The target was a bacterial serine-tRNA synthetase type 1 N-terminal domain-containing protein.

Target sequence: MGLLQRLKDDLRTGIATLRLGTVHAAGRALEETELLRMRLEARKLDQQLSDLYKDIGERAVDMKERGETAEHILHDPEVGRLVREVQALKESRKKLEAEMDEIRNEQ

Starting minibinder: SSLSGLSPSERRRAAAIAAAPFREVLNELLEDIEEVEARGDSPQNREALADYRDTERRLRRRLRGLA

Computed backbone of the complex, before any changes:
């Protein structure tokens, strides 16, 4: 137990000396990759939004072709559900953008 | 040991530590590329793939610079 802990401490001391030159690079790598992950997530949210807009449009066109009025289309329960999903995703997208801006301003 | 020098094995270890986050994100990006490719051809998907492939090139360049 004591010998193993001492070996770990000696290795950490050697790694700490080695890491003085790499600590800055590792920190930049973590920040850069975190921002990149957030950008990839934002693109996924944008794809989901695009799909929802398409679904709303397809349903609205189908309803219009059946002779539904614009008022009936806007009050359709499924259109309402899809619109609420859009609103939730837009809020998530906005929060994600704010988080990315916070990381960019941490210097 | 010398305060100014790193052995070749120490430099390789340092490079590996710095590279790990980039490799993790590269793997995630490759999965995302597969998902977009599976959705089929569209103007939106072509634009996304172009951005993803540019990002992939940048990540691979960063990894080569750390090697």
């Amino acid at each position: 137990m004591g010998l193993l802990q001492r070996l770990k401490d000696d290795l950490r001391t050697g790694i700490a000396t080695l890491r003085l030159g790499t600590v800055h690079a590792a920190g930049r790598a973590l920040e850069e990759t975190e921002l990149l992950r957030m950008r990839l997530e934002a693109r996924k949210l944008d794809q989901q939004l695009s799909d929802l807009y398409k679904d709303i449009g397809e349903r609205a066109v189908d309803m219009k072709e059946r002779g539904e009025t614009a008022e009936h289309i806007l009050h359709d329960p499924e259109v309402g559900r899809l619109v609420r999903e859009v609103q939730a995703l837009k809020e998530s997208r906005k929060k994600l953008e704010a988080e990315m801006d916070e990381i960019r301003n941490e210097q | 040991s010398s305060l100014s020098g790193l052995s070749p094995s120490e430099r390789r270890r340092a490079a590996a530590i710095a590279a790990a986050p980039f490799r993790e994100v590269l793997n995630e990006l490759l999965e995302d590329i597969e998902e977009v490719e599976a959705r089929g051809d569209s103007p939106q998907n072509r634009e996304a793939l172009a951005d993803y492939r540019d990002t992939e090139r940048r990540l691979r360049r960063r990894l080569r610079g750390l090697a």

All structures and changes in binding described here were predicted computationally, and none was measured at the bench.

The first mutant was A14L+R58Q+R62I. In the starting binder, Ala14 on helix 1 grazed target Thr22, while on helix 2 Arg58 had no steady partner and Arg62 formed a salt bridge with target Glu32. Predicted binding was weaker, and the edits were dropped. The mutant could not be placed reliably on the target. Losing the salt bridge may have contributed, although the edits' effects could not be separated.

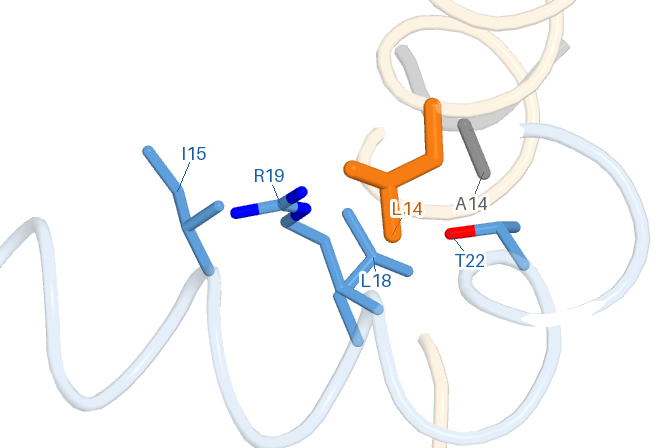
A14L overlaid on the earlier pose, with the old side chain gray, the new one orange and target Ile15, Leu18, Arg19 and Thr22 blue. In every panel, a dashed line is a polar contact in that particular model; only those that persist from model to model count as bonds in the text.

L3S+D32Y+T55I also began from the starting design, where Leu3 had no steady contact, Asp32 formed a salt bridge with target Lys44, and Thr55 lay against target Leu36. The modelled interaction got weaker, so the starting design stayed. No dependable bound arrangement emerged to show which edit was responsible.

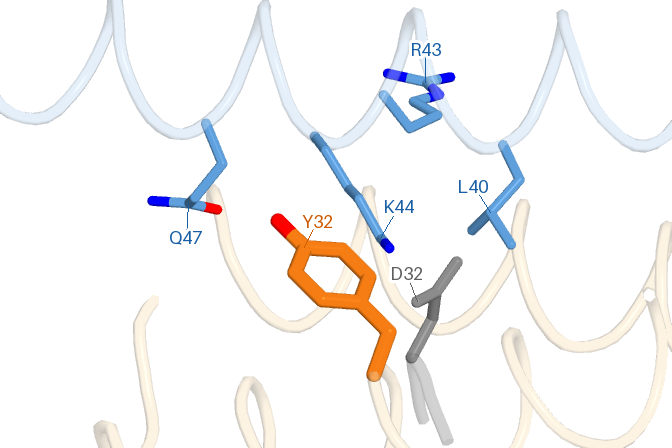
D32Y beside target Leu40, Arg43, Lys44 and Gln47.

L29V+D32Y+Y52L replaced binder Asp32 together with Leu29, which touched target Leu40, and Tyr52, which touched target Leu40 and Arg43. Predicted binding was much stronger, and this became the best design so far. The binder shifted: Val29 still met Leu40, Tyr32 lay across target Leu40, Arg43 and Lys44, and Leu52 made only light contact. An aromatic ring can cover both leucine and the hydrocarbon stems of basic residues, and the smaller side chains at 29 and 52 may have made room for it. The gain belonged to the combination.

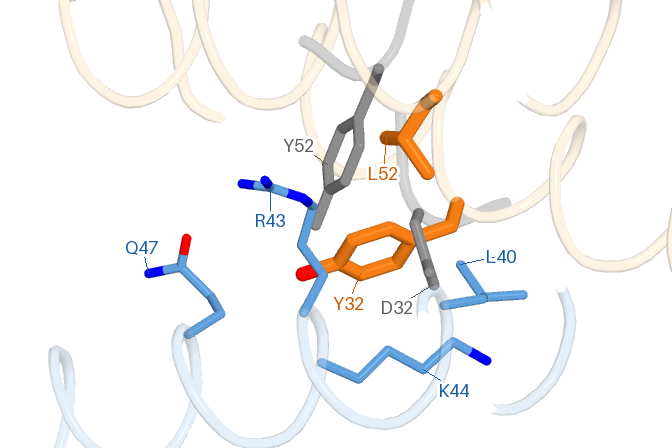
D32Y and Y52L with target Leu40, Arg43, Lys44 and Gln47.

R62I, alone on this new background, replaced the binder arginine that touched target Ala29 and paired with Glu32. The edit was predicted to be very damaging and was discarded. No reliable complex was found, suggesting that this charge pair helped anchor the end of helix 2 in a way that a short, nonpolar isoleucine could not.

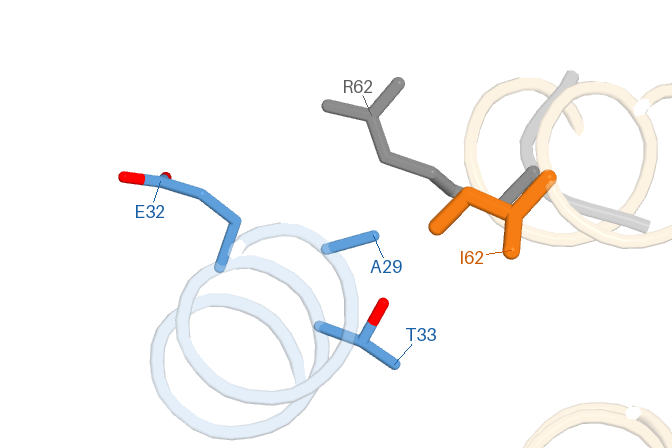
R62I near target Ala29, Glu32 and Thr33.

A48G removed the methyl group that binder Ala48 rested against target Arg43. The modelled interaction weakened, and alanine was retained. Gly48 had no steady contact, the binder moved, and its Thr55 left target Leu36. Both the lost packing and glycine's tendency to loosen a helix were plausible causes.

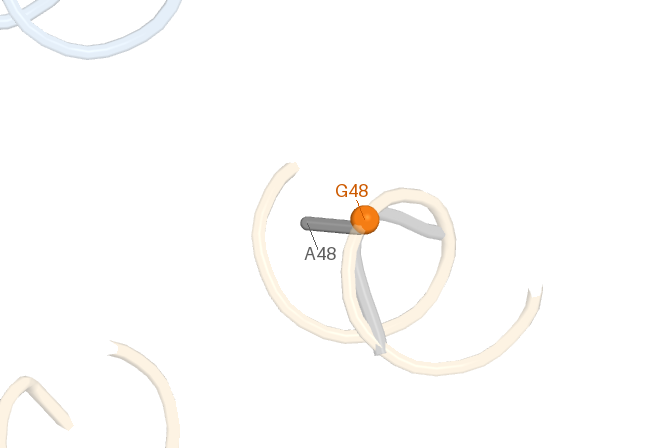
A48G, with the old binder overlaid on the new pose and no target residue near enough to draw.

In V25Y, the edited binder valine had been sitting against target Thr33 and Arg37. Predicted binding was far weaker, so Val25 stayed. The mutant had no convincing placement, perhaps because tyrosine was too large for a spot where the helices approached closely.

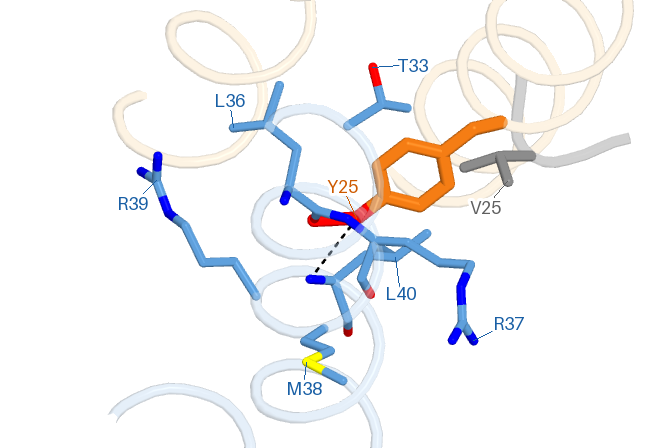
V25Y among target residues including Thr33, Leu36, Arg37 and Leu40.

T55I changed only the binder threonine touching target Leu36. It was predicted to be advantageous and was carried forward. Ile55 kept that contact and also reached target Arg39. Isoleucine branches like threonine but is larger and lacks the hydroxyl, which probably suited the nonpolar surface of the leucine and the arginine's stem.

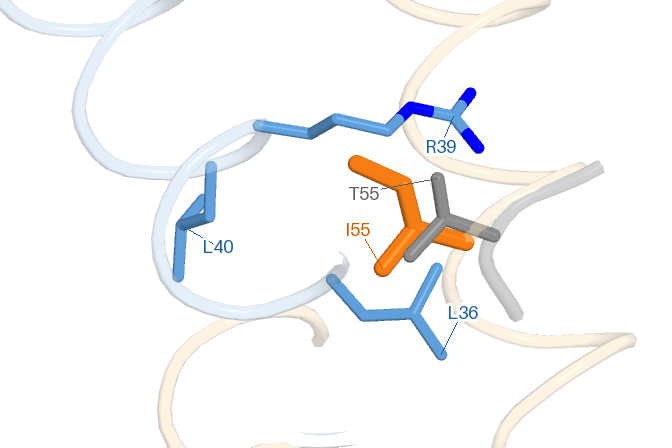
T55I with target Leu36, Arg39 and Leu40.

R39Q+R58K+L59A altered the binder's own Arg39, which touched target Gln47 and paired with target Asp51, along with Arg58 and Leu59, both against target Leu36. The set was predicted to be harmful and was not kept. In a shifted pose, Gln39 only brushed Gln47 and Ala59 only brushed Leu36, while Lys58 behaved much as arginine had. The missing salt bridge, the thinner hydrophobic packing or both could have accounted for the decline.

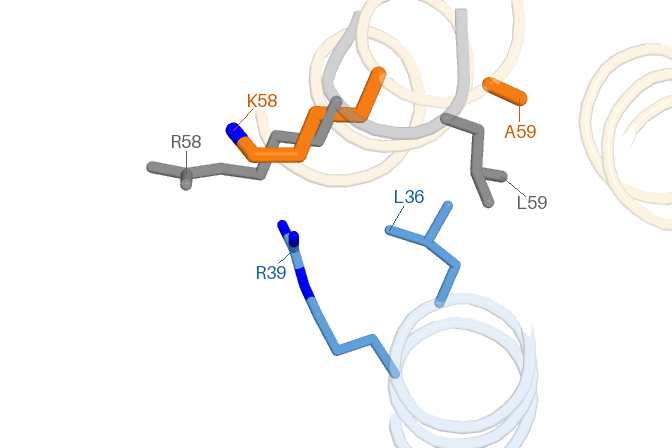
R58K and L59A near target Leu36 and Arg39, with the old binder overlaid on the new pose.

F22A took away a binder ring that lay on target Ala29 and Thr33. The modelled interaction got stronger, making this the best design so far. Ala22 scarcely reached Thr33, but the binder resettled: its Ser2 hydrogen-bonded to target Arg28, its Glu10 paired with target Arg19, and its Ile17 met target Ala26. The bulky phenylalanine may have been propping helix 1 away from a better fit.

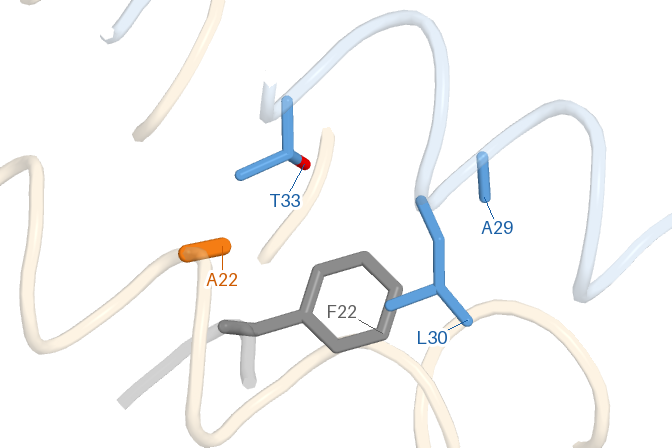
F22A facing target Ala29, Leu30 and Thr33.

S1A+A18S+Y32G involved binder Ser1, which had no steady partner, Ala18, which touched target Ala29 and Leu30, and Tyr32, which now covered target Leu40 and Lys44. Predicted binding was weaker, and the mutant was set aside. Ala1 remained free and Ser18 kept alanine's contacts, whereas Gly32 lost touch with the target. That made the missing ring the likeliest cause, though it was not tested alone.

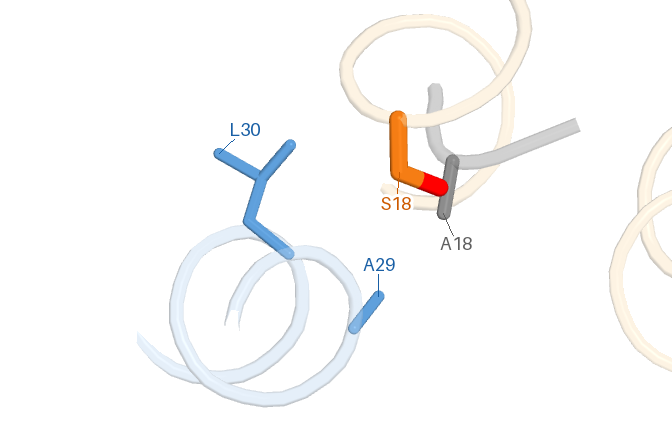
A18S against target Ala29 and Leu30.

D51T replaced the binder's Asp51, which formed salt bridges with target Arg39 and Arg43. The modelled interaction became weaker, so aspartate stayed. Thr51 still leaned on Arg43 but made neither bridge, and the contacts of binder Ser2 with target Arg28 and binder Ile17 with target Ala26 disappeared. These neighboring arginines appeared to favor a negative charge opposite them.

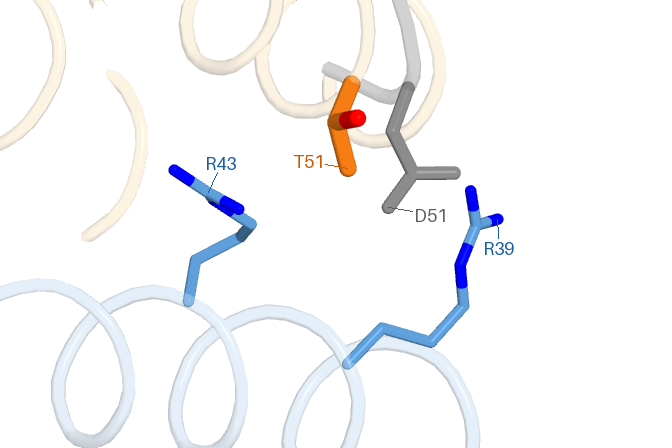
D51T with target Arg39 and Arg43.

I55R put arginine where the binder's isoleucine nestled against target Leu36, Arg39 and Leu40. This was predicted to be severely harmful, and Ile55 was retained. No trustworthy pose remained. A long, positive side chain would probably be poorly accommodated between leucines and repelled by target Arg39.

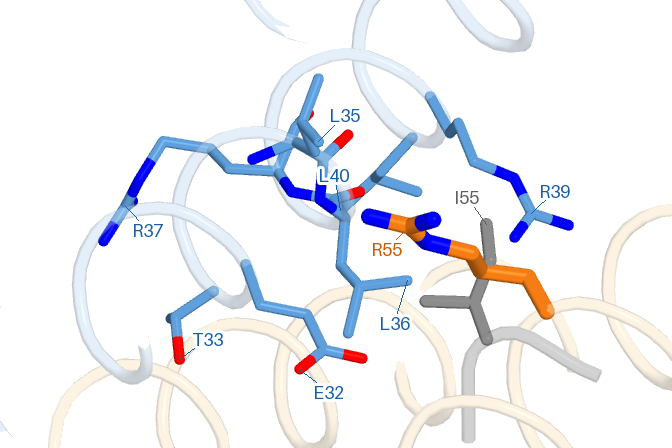
I55R overlaid on the earlier pose, among target residues including Leu36, Arg39 and Leu40.

S4G+G5S+R58Q edited two binder loop residues without steady contacts, plus Arg58, which touched target Leu36 close to the like charge of target Arg39. The edits were predicted to be harmless but offered no clear gain and were not adopted. The loop positions stayed free, Gln58 still touched Leu36, and binder Ser2 lost its hydrogen bond. The charge at 58 seemed to matter little.

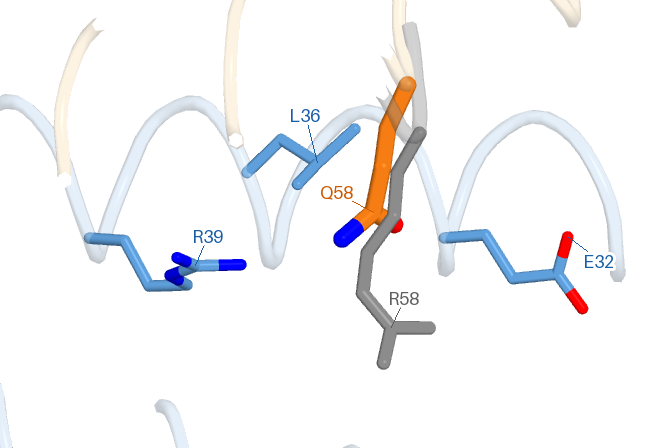
R58Q near target Glu32, Leu36 and Arg39.

E10Q+A14F+R58K changed binder Glu10, paired with target Arg19, Ala14, resting on target Ala25 and Ala26, and again Arg58 at target Leu36. Predicted binding was essentially unchanged, and the best design so far stood. Gln10 hydrogen-bonded to target Thr22, Phe14 extended alanine's contacts to target Ala29, and Lys58 kept arginine's. The Glu10 salt bridge and Ser2 hydrogen bond were lost, so they were either minor or offset by the new contacts.

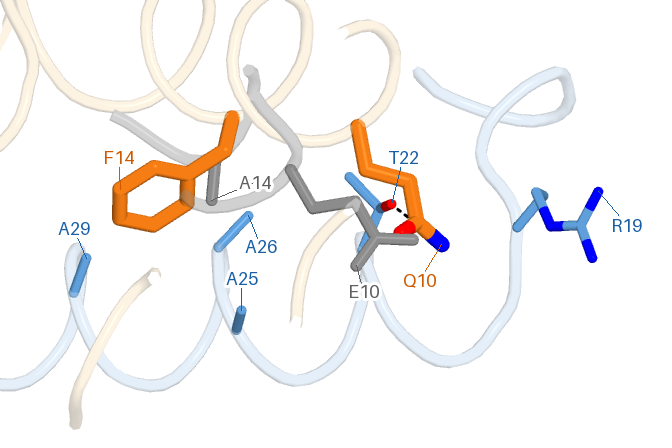
A14F and E10Q with target Arg19, Thr22, Ala25, Ala26 and Ala29.

V29W+Y32Q+I55Y reworked the binder residues around target Leu40, of which Tyr32 also touched target Lys44 and Ile55 target Leu36 and Arg39. The modelled interaction was much weaker, and none of the edits survived. The binder could not be positioned with confidence. Large rings at 29 and 55 may have overcrowded this patch just as the ring at 32 was removed.

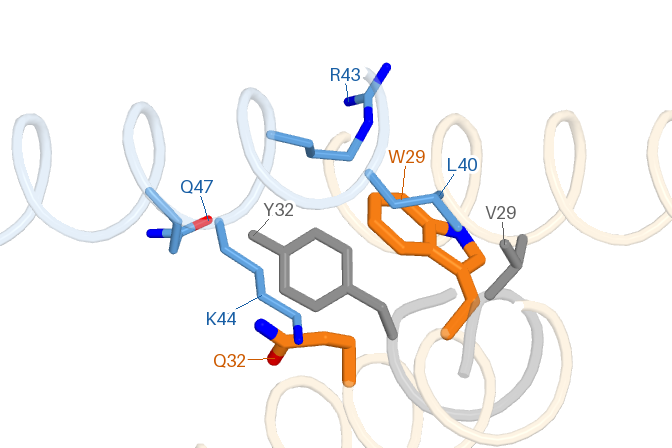
Y32Q and V29W beside target Leu40, Arg43, Lys44 and Gln47.

D51W returned to the binder aspartate that bridged target Arg39 and Arg43. Predicted binding became far weaker, and the edit was rejected. There was no reliable pose to inspect. Like threonine, tryptophan removed the charge, and its added bulk may explain why it fared worse.

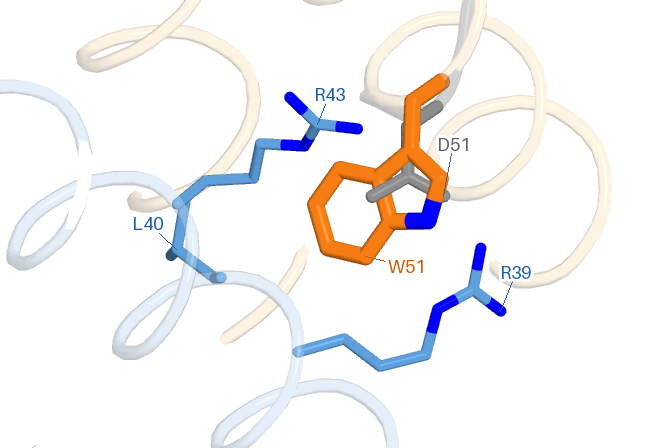
D51W overlaid on the earlier pose, with target Arg39 and Arg43.

S4G alone changed a serine in the binder's opening loop that had no lasting target contact. It was predicted to be tolerated, with no clear benefit, and was not carried forward. Gly4 was equally unengaged, as expected for a position outside the interface.

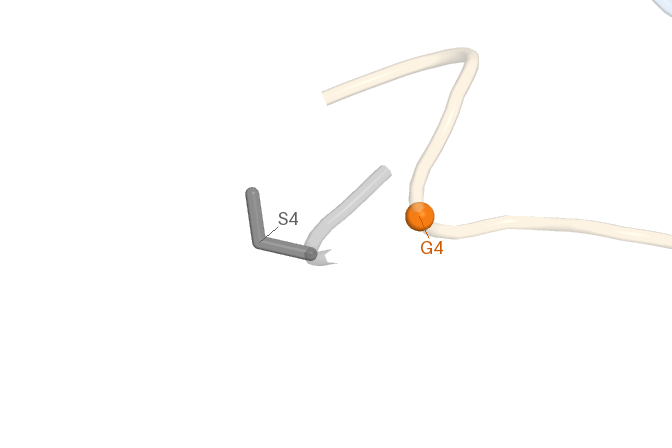
S4G, with no target residue close enough to be shown.

A14K+P21A+E47R replaced binder Ala14, against target Ala25 and Ala26, Pro21, against target Leu30, and Glu47, at the fringe of target Arg43. The modelled interaction stayed about level, and the best design so far was retained. Lys14 had no steady partner, while Ala21 and Arg47 made only glancing contacts. The Ser2, Glu10 and Ile17 contacts that the binder had gained with F22A also vanished, suggesting that they did not by themselves explain that edit's benefit.

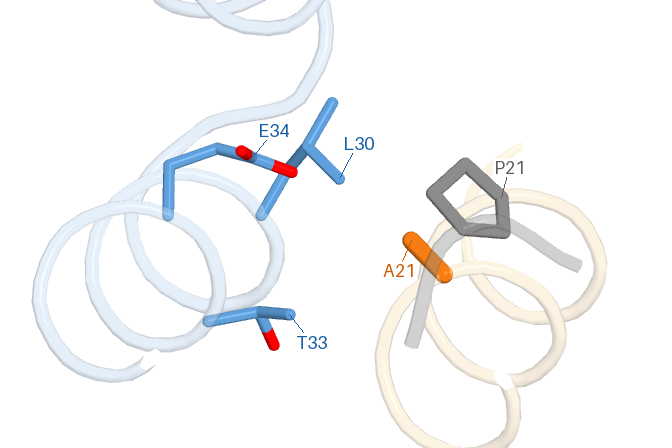
P21A near target Leu30, Thr33 and Glu34, with the old binder overlaid on the new pose.

L3Q+D51L+D54Q changed binder Leu3, which touched target Ala25, Asp51, which paired with target Arg39 and Arg43, and Asp54, which also paired with target Arg39. The combination was predicted to be highly damaging and was dropped. No credible complex emerged. Removing both acids probably left the arginines without partners, in line with the other mutants at 51, although L3Q may have contributed.

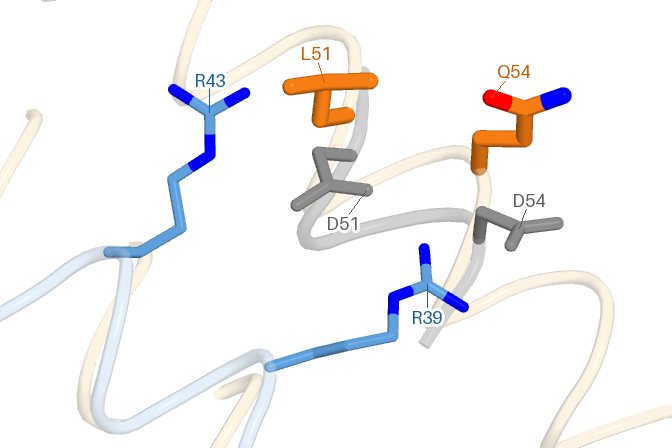
D51L and D54Q overlaid on the earlier pose, with target Arg39 and Arg43.

The best design overall carried F22A+L29V+D32Y+Y52L+T55I. Its predicted binding was much stronger than that of the starting design, and its interface was modelled with confidence.

Final sequence: SSLSGLSPSERRRAAAIAAAPAREVLNEVLEYIEEVEARGDSPQNREALADLRDIERRLRRRLRGLA

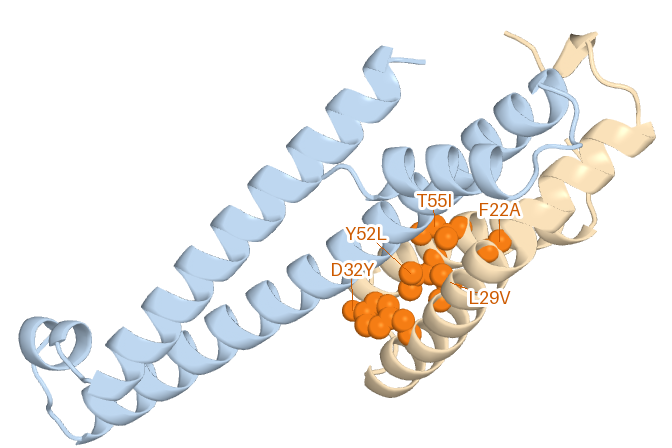
The whole final complex, with the target pale blue, the binder pale orange and the side chains that differ from the start as orange spheres.

For this target, the predictions favored a closely fitted nonpolar patch bordered by complementary charges. Target Leu36 and Leu40 were best covered by isoleucine at binder position 55 and the combination of Val29, Tyr32 and Leu52, with Leu59 probably helping. Along the helices, they favored compact side chains: alanine over phenylalanine at 22, valine over tyrosine at 25, and alanine, though not glycine, at 48. The clearest charge preferences were for binder Asp51 opposite target Arg39 and Arg43, and binder Arg62 opposite target Glu32. Support for binder Asp54 and Arg39 came only from combined edits, while binder positions 4, 5, 10, 14, 21, 47 and 58 each accepted at least one substitution. The changes to avoid, on these predictions, were removing the charges at 51 or 62, putting arginine at 55, and adding large rings at 25 or 51, and possibly at 29 or 55.